The target was a cupin domain-containing protein from a Chloroflexota bacterium.

Target sequence: MSIVEGYRFEPMVGDPDDHRPTSIWALVVDPGDSAGRVNDLAVISERIAAGDRIPLHVHRVSEVILAHGSGRFTLGSHVRSVEDGAVIFIPAGVPHGFHNDGDQPLPVEAVFPTSKVWIRTLERNPAPGTERDKPQPGATYDLRTGAVEFDAS

Starting minibinder sequence: MKFSFEEVKEAINIIQRMASSEDMKKLERLRKKARKSGDEELAQILDEIINRIKSFYRELLLKLAMYFFKI

The predicted pose of the binder on its target:
């Protein structure tokens, strides 16, 4: 039976060189599951903390985000308010970001049609003392193994 | 924050080298050899050990990777 129960949220520590989300996350549909039944997709559940902002970034695959609350979503050059029950389709290569401008945690599920997620951040929101640091390189996250491959410069 | 991107990246690289070490590859080759020779008991023991070690390294890598992961 493929009903996922009892998954456990972990804290998201945040990017050391930018303002950090204080959100929590869980792999709900997990390519690293020991049962080996998930090969080509992942579902991540997040609780975006009040005031947190996921900075503008891009993937090489499409993504779907299911929002269970309100927030401000950036897609390409457009910023839109989303409401509880919104389904957000993000085409591959399109920059996006998500701001929880409310005062409550914002529950979301992100669906990736891959077990290997490439990410490149396009926006700096630097922490004090890091304003002149270079942007982080893109990286590929293999959710099956935990491996991370940073892009060459 | 006391850690930089470079320090977190260094931690990730160290753990990845441990997880993909030549010794780990040797264990995987021994499991394959045990299966080909029909030693199902040894193959099962090696399979369990290898999977537990990989799961532990994956857990550690994901904890560090989520410093940078974005949806």
């Amino acid at each position: 039976m493929s009903i996922v129960e009892g998954y456990r949220f972990e804290p998201m520590v945040g990017d050391p060189d930018d303002h950090r989300p204080t959100s929590i996350w869980a792999l709900v549909v997990d390519p690293g599951d020991s049962a080996g039944r998930v090969n080509d997709l992942a579902v991540i559940s997040e609780r975006i903390a009040a005031g947190d902002r996921i900075p503008l970034h891009v993937h090489r695959v499409s993504e779907v985000i299911l929002a269970h609350g309100s927030g401000r979503f950036t897609l390409g050059s457009h910023v839109r308010s989303v409401e509880d029950g919104a389904v957000i389709f993000i085409p591959a290569g399109v920059p996006h970001g998500f701001h929880n401008d409310g005062d409550q945690p914002l529950p979301v599920e992100a669906v990736f049609p891959t077990s290997k997620v490439w990410i490149r951040t396009l926006e700096r929101n630097p922490a004090p003392g890091t304003e002149r640091d270079k942007p982080q390189p893109g990286a590929t996250y293999d959710l099956r193994t935990g491996a991370v491959e940073f892009d060459a410069s | 924050m006391k850690f930089s991107f470079e320090e977190v990246k260094e931690a990730i690289n160290i753990i990845q080298r441990m997880a993909s070490s030549e010794d780990m590859k040797k264990l995987e080759r021994l499991r394959k050899k045990a299966r080909k020779s029909g030693d199902e008991e040894l193959a099962q023991i090696l399979d369990e050990i290898i999977n537990r070690i990989k799961s532990f390294y994956r857990e550690l890598l994901l904890k560090l990777a989520m410093y940078f992961f974005k949806i």

All structures and binding effects described here were computed, and none was measured.

## Variant 1: F3Y

Carrying F3Y, the binder was predicted to bind far worse than its parent, the starting design. Binder F3, in the N-terminal loop, had only grazed target P16, yet adding a hydroxyl left the variant without a reliable bound pose. So faint a contact did not explain the loss, and F3 was kept.

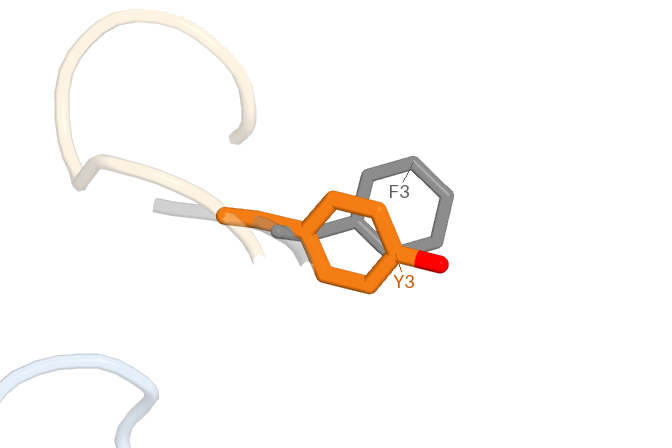
F3Y laid onto the parent's pose, with the old side chain gray and the new one orange; target residues, blue in other close-ups, are too distant to appear. Only one of the repeated predictions is pictured each time, with dashes for its possible hydrogen bonds; only those that persist from model to model count as bonds in the text.

## Variant 2: I71L

The predicted effect of I71L was much weaker binding. The binder's C-terminal I71 had rested against target E46, I54, A110 and F112, with its backbone hydrogen bonded to target H96. The leucine variant could not be placed with confidence and was dropped. Both residues are similar in size and hydrophobicity, so the position of the branch may have mattered.

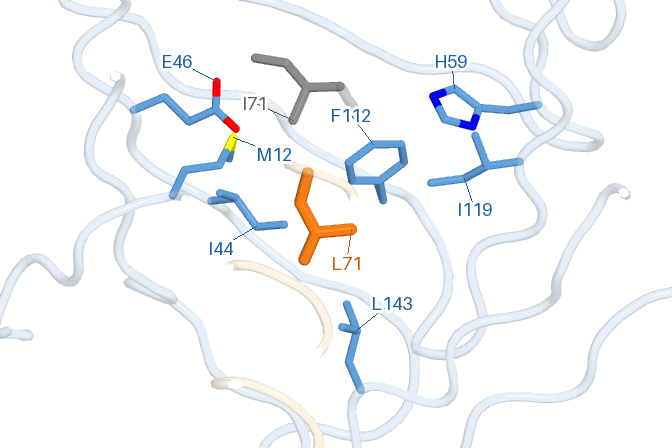
I71L laid onto the parent's pose, near target I44, E46, H59 and F112.

## Variant 3: Y67E

With Y67E in the binder, affinity was expected to fall. Y67, on helix 3, had leaned on target V13, whereas the glutamate variant had no dependable pose. A charged carboxylate was probably a poor substitute for a ring beside that nonpolar side chain. The parent stayed.

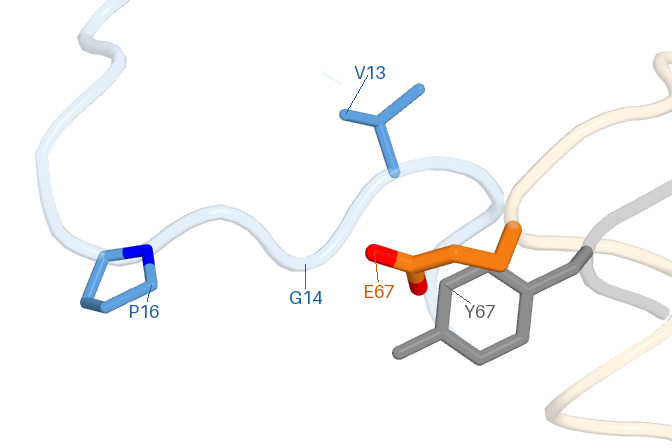
Y67E beside target V13, G14 and P16.

## Variant 4: R58N, A65H, F69W, K70I

In the presence of R58N, A65H, F69W and K70I, modelled binding was greatly diminished. Binder R58 had formed a salt bridge with target D30, and binder A65 had touched target Y141. In the binder's tail, F69 had sat among target I44, F112, V117, I119 and Y141, while K70 had hydrogen bonded to target T121. No credible pose emerged, no single mutation could be blamed, and all were discarded.

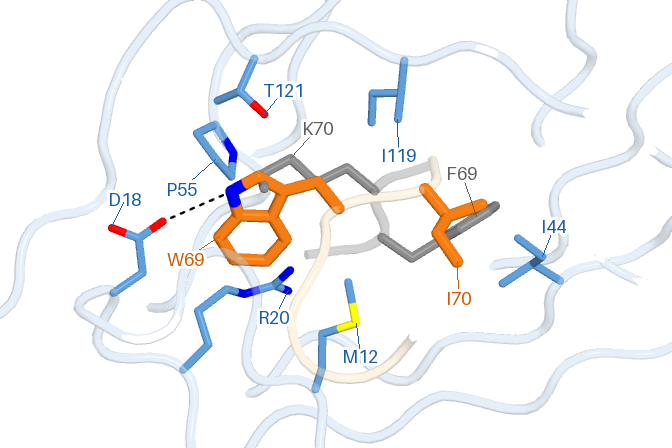
F69W and K70I with target R20, I44, P55, I119 and T121.

## Variant 5: V8A, Q16M, L62V, Y67R

After V8A, Q16M, L62V and Y67R, predicted affinity was far lower. Binder V8 had made no lasting target contact, but Q16, L62 and Y67 had met target V148, G146 and V13, respectively. The variant's placement was too uncertain to show which contacts suffered, and the starting design remained the parent.

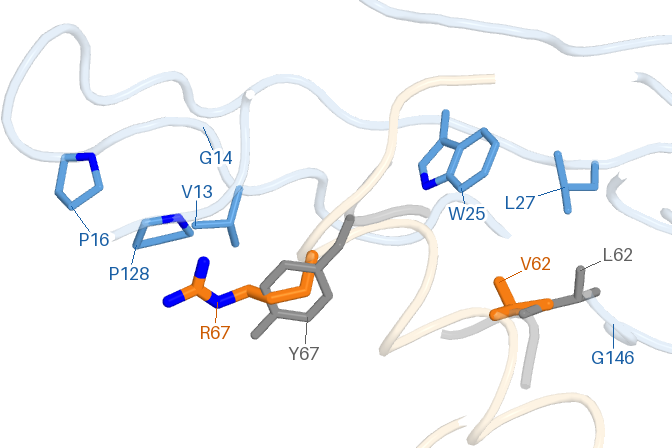
Y67R and L62V with target V13, W25, L27 and G146.

## Variant 6: K70Y

Computed binding after K70Y was better than the parent's. The lysine in the binder's tail had lain against target I54, P55 and H57 and hydrogen bonded to target T121. Tyrosine packed against all of these, giving up the T121 bond. The backbones of binder Y70 and I71 now bonded to target H57, and binder F69 reached target L143. The broad ring may have seated the tail more snugly than a flexible lysine could. This variant became the parent.

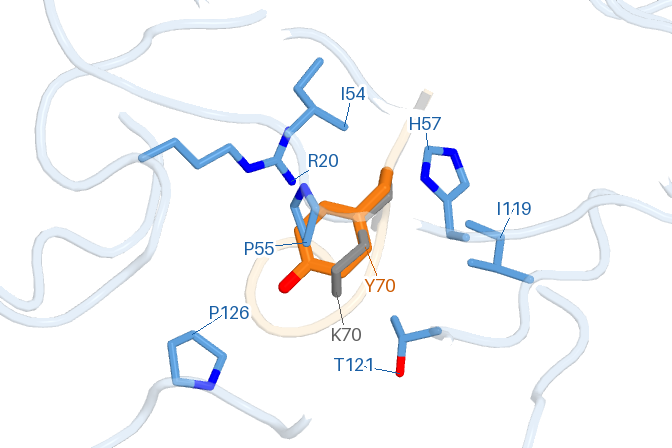
K70Y among target R20, I54, P55, H57 and T121.

## Variant 7: R58H

Carrying R58H, the binder was predicted to bind far worse than the new parent. From helix 3, R58 had paired with target D30 and hydrogen bonded to the backbone of target L143 and R144. Histidine kept only the packing against target T145, probably being too short and too weakly charged to do the rest. The binder's tail also lost its backbone bonds to target H57. The mutation was rejected.

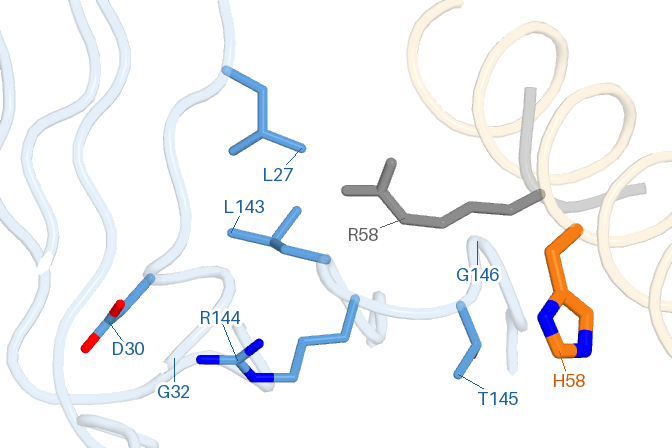
R58H near target D30, L143, R144 and T145.

## Variant 8: R58T

The expected effect of R58T was weaker binding. Threonine also gave up the salt bridge to target D30 and the bonds to target L143 and R144, but it both touched target T145 and hydrogen bonded to its backbone. That partial replacement may explain why it cost less than histidine. Arginine was retained.

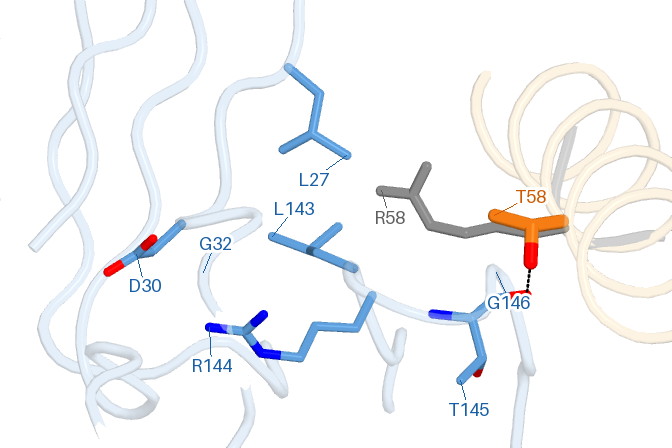
R58T near target D30, L143, R144 and T145.

## Variant 9: S4N, S55R, L62F, Y67P

With S4N, S55R, L62F and Y67P in the binder, affinity was predicted to rise. On helix 3, L62 had contacted target W25 and G146, and the larger phenylalanine added target L27 and L143. Binder P67 preserved the contact with target V13, while binder positions 4 and 55 had no stable partner before or after.

The backbones of binder F68 and Y70 gained bonds to target Y141 and H59, respectively. Binder R58 lost its bond to target R144 but picked up packing against target G146. Fuller coverage of the hydrophobic patch by F62 was a plausible cause of the gain, although no mutation was isolated here. All four passed into the new parent.

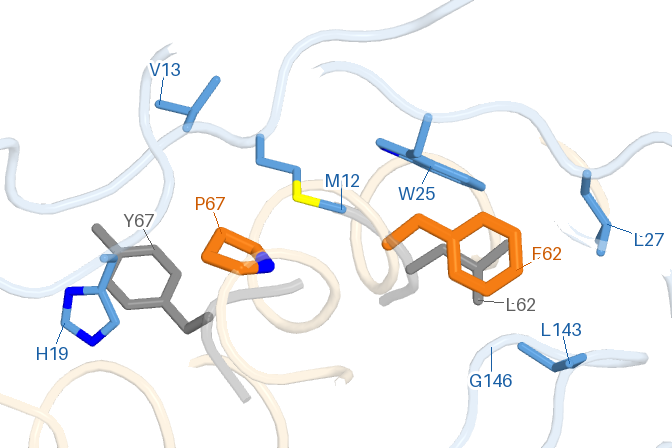
L62F and Y67P with target V13, W25, L27, L143 and G146.

## Variant 10: K9L, A65G, F69K, Y70F

In the presence of K9L, A65G, F69K and Y70F, predicted binding was sharply diminished, and no trustworthy pose remained. Binder K9 and A65 had touched target F150 and Y141, respectively, while F69 and Y70 had made much of the tail's contact. Putting a charge into the hydrophobic pocket around F69 was a likely problem, but glycine could also have loosened helix 3. The set was dropped with these causes unresolved.

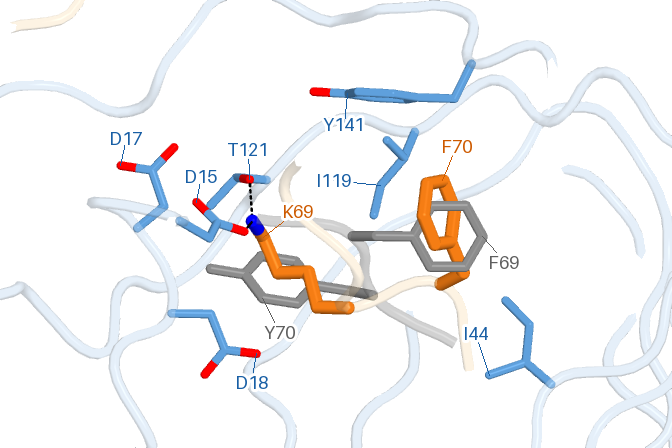
F69K and Y70F with target I44, I119, T121 and Y141.

## Variant 11: K32D

After K32D, computed affinity was about the same. Neither residue at this position on binder helix 2 engaged the target consistently, which probably explained why reversing the charge mattered so little. The parent kept K32.

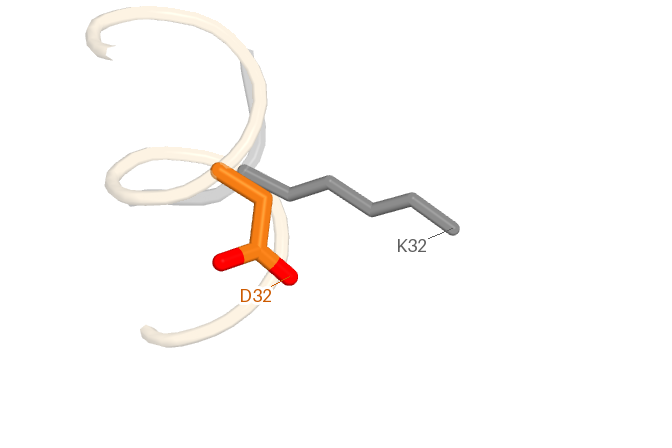
K32D, with no target residue near enough to be drawn.

## Variant 12: F62N

Predicted binding after F62N was far worse than the parent's. Where binder F62 had covered target W25, L27, L143 and G146, the small, polar asparagine merely brushed part of that patch. Binder R58, a helical turn away, also lost its salt bridge to target D30 and its bond to target L143. This suggested that the ring both supplied hydrophobic packing and helped position the arginine. F62 stayed.

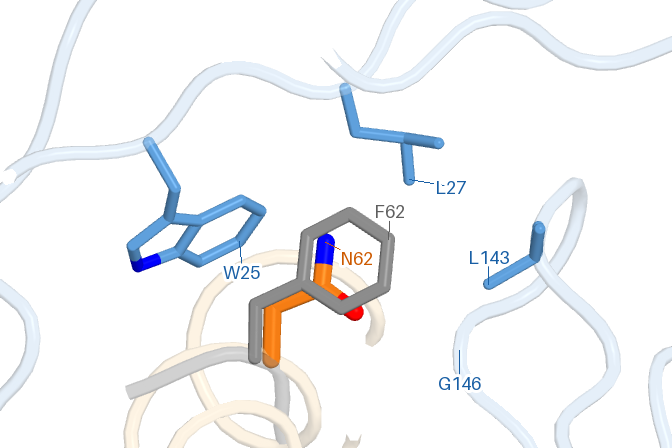
F62N facing target W25, L27, L143 and G146.

## Variant 13: R58G, M66F, Y70F, I71L

Carrying R58G, M66F, Y70F and I71L, the binder was modelled as binding far worse than the parent. Glycine forfeited the arginine's links to target D30 and L143. Binder F66 added target M12 and I44 to the methionine's W25 contact, and binder F70 packed as tyrosine had but lost the backbone bond to target H57. Binder L71 gained such a bond and exchanged target F112 for I44. Earlier single mutations made positions 58 and 71 the leading suspects. Nothing was carried forward.

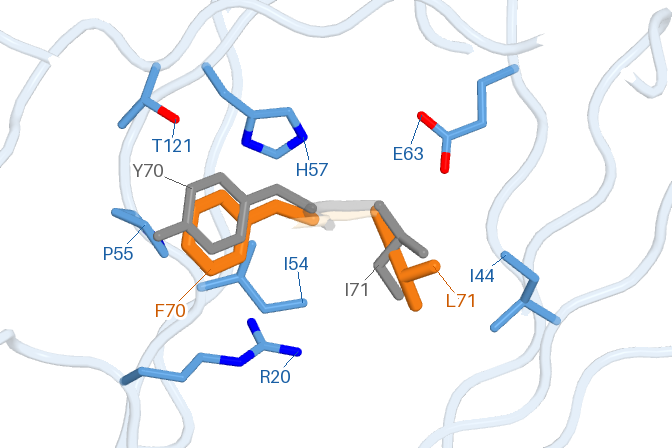
I71L and Y70F with target I44, I54, P55, H57 and T121.

## Variant 14: I12A, N13L, R58H, F68L

The computed effect of I12A, N13L, R58H and F68L was much weaker binding. On binder helix 1, I12 had packed against target V148 and F150, whereas alanine scarcely reached V148. Binder H58 again lacked the salt bridge to target D30, while L13 and L68 kept their predecessors' contacts. R58H had been costly alone and may have accounted for much of the loss. The parent was unchanged.

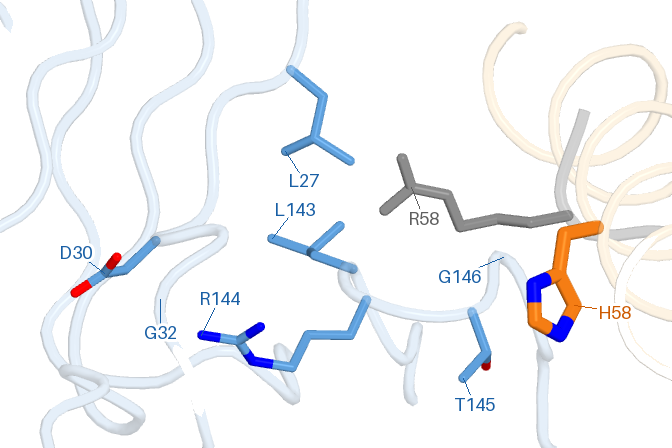
R58H with target L27, D30, L143 and T145.

## Variant 15: M1G

With M1G in the binder, affinity was expected to hold roughly steady. The first residue only skimmed target D15, with or without a side chain. New contacts from binder F3 to target D15 and from binder P67 to target H19 brought no evident benefit, and M1G was not adopted.

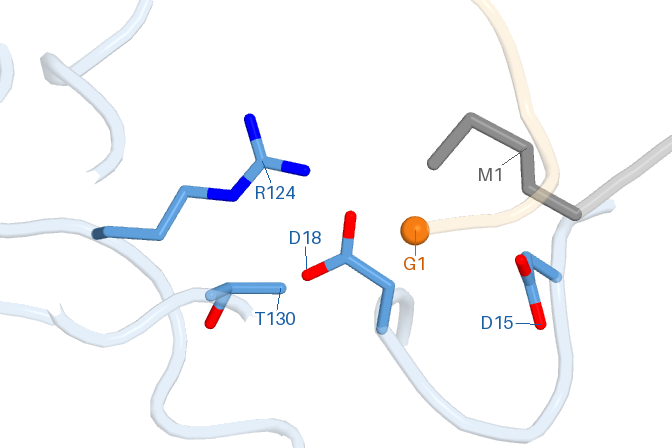
M1G, with the parent laid onto the variant's pose, near target D15, D18, R124 and T130.

## Variant 16: M18L

In the presence of M18L, modelled binding appeared essentially unaffected. This conservative exchange on binder helix 1 involved no persistent target contact before or after, so it probably had little bearing on the interface. M18 remained.

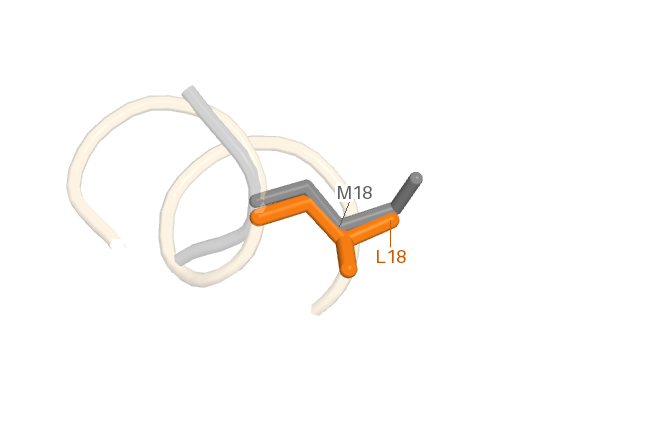
M18L, with no target residue within drawing distance.

## Variant 17: F5T

After F5T, predicted affinity was much the same. Binder F5, early in helix 1, had lain against target Q136, P137 and F150, while threonine made only a glancing contact with P137. The ring's packing therefore seemed to contribute little, a reminder that a visible contact need not be an important one. The parent nevertheless kept F5.

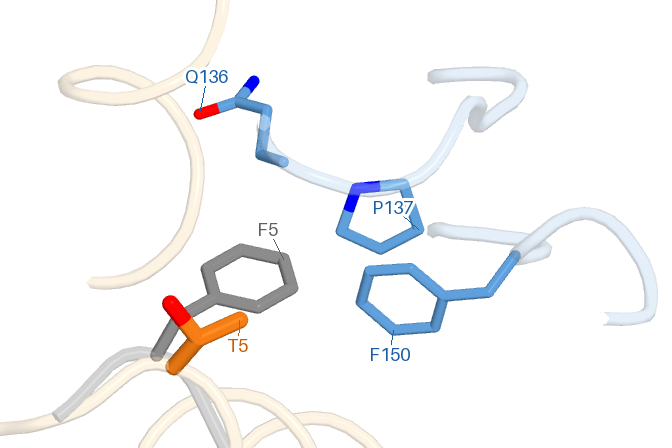
F5T beside target Q136, P137 and F150.

## Variant 18: I12V, L61I, F62E, I71Q

Computed binding after I12V, L61I, F62E and I71Q was far worse than the parent's, with no convincing pose. The first two mutations were conservative changes facing target V148 and F150, and target G146, respectively. The others put a charge where binder F62 had covered target W25 and L27, and an amide where binder I71 had met target I54, A110 and F112. Those polar replacements seemed the likelier causes, though neither was tested alone. The variant was set aside.

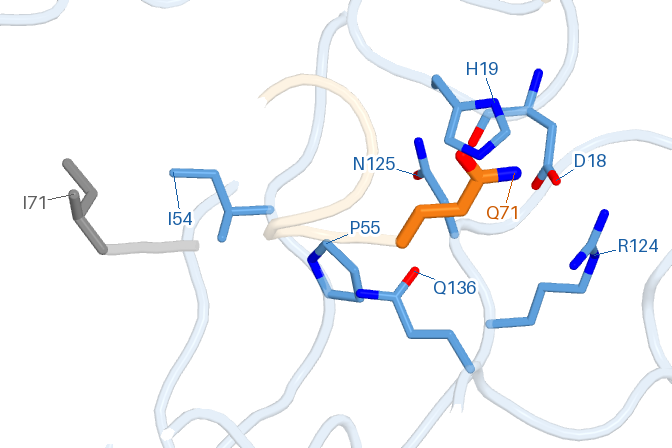
I71Q laid onto the parent's pose, with target D18, H19, I54 and P55.

## Variant 19: Q16M

Carrying Q16M, the binder was predicted to bind about as well as the parent. On helix 1, methionine kept the glutamine's packing against target A147 and V148 but lost its hydrogen bond to the V148 backbone. Binder F68 also lost its backbone bond to target Y141. Neither bond appeared essential in this setting, but with no gain the mutation was left out.

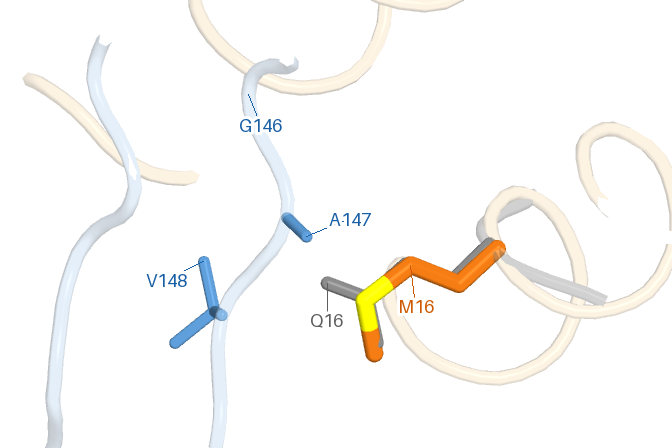
Q16M beside target G146, A147 and V148.

## The final design

Variant 9 was the best overall, carrying S4N, S55R, L62F and Y67P along with the earlier K70Y. It was predicted to bind far better than the starting design, and its interface was modelled with confidence.

Final sequence: MKFNFEEVKEAINIIQRMASSEDMKKLERLRKKARKSGDEELAQILDEIINRIKRFYRELLFKLAMPFFYI

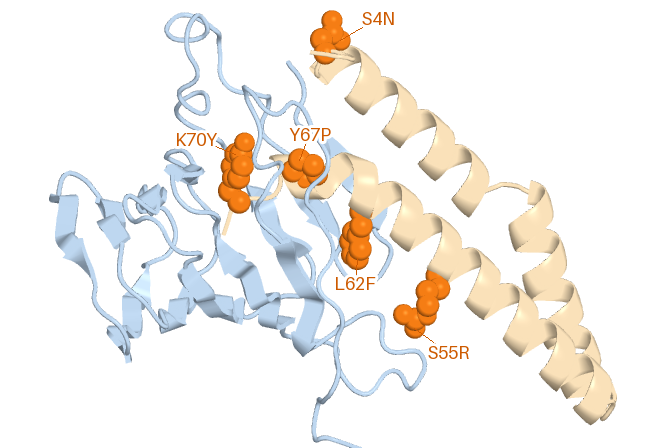
The whole final complex, with the target pale blue, the binder pale orange and the side chains that differ from the start shown as orange spheres.

## What the predictions favored

The predictions favored an interface carried by binder helix 3 and the C-terminal tail. Position 58 did best with arginine, whose long, positive side chain reached target D30 and the backbone of target L143. Position 62 did best with a large aromatic, phenylalanine, over target W25, L27 and L143. In the tail, tyrosine was preferred to lysine at 70, against target I54, P55 and H57, and isoleucine to leucine at 71, against target A110 and F112. Binder F69 occupied a hydrophobic pocket and looked worth preserving, although it was only ever mutated in combination.

Binder positions 1, 5, 16, 18 and 32 each tolerated a single mutation without predicted gain. The predictions argued against shortening R58, making position 62 polar, placing glutamate at 67 beside target V13 and, less directly, putting polar side chains at 69 or 71. They also discouraged assuming that a conservative mutation is safe, since F3Y and I71L each brought a large predicted loss.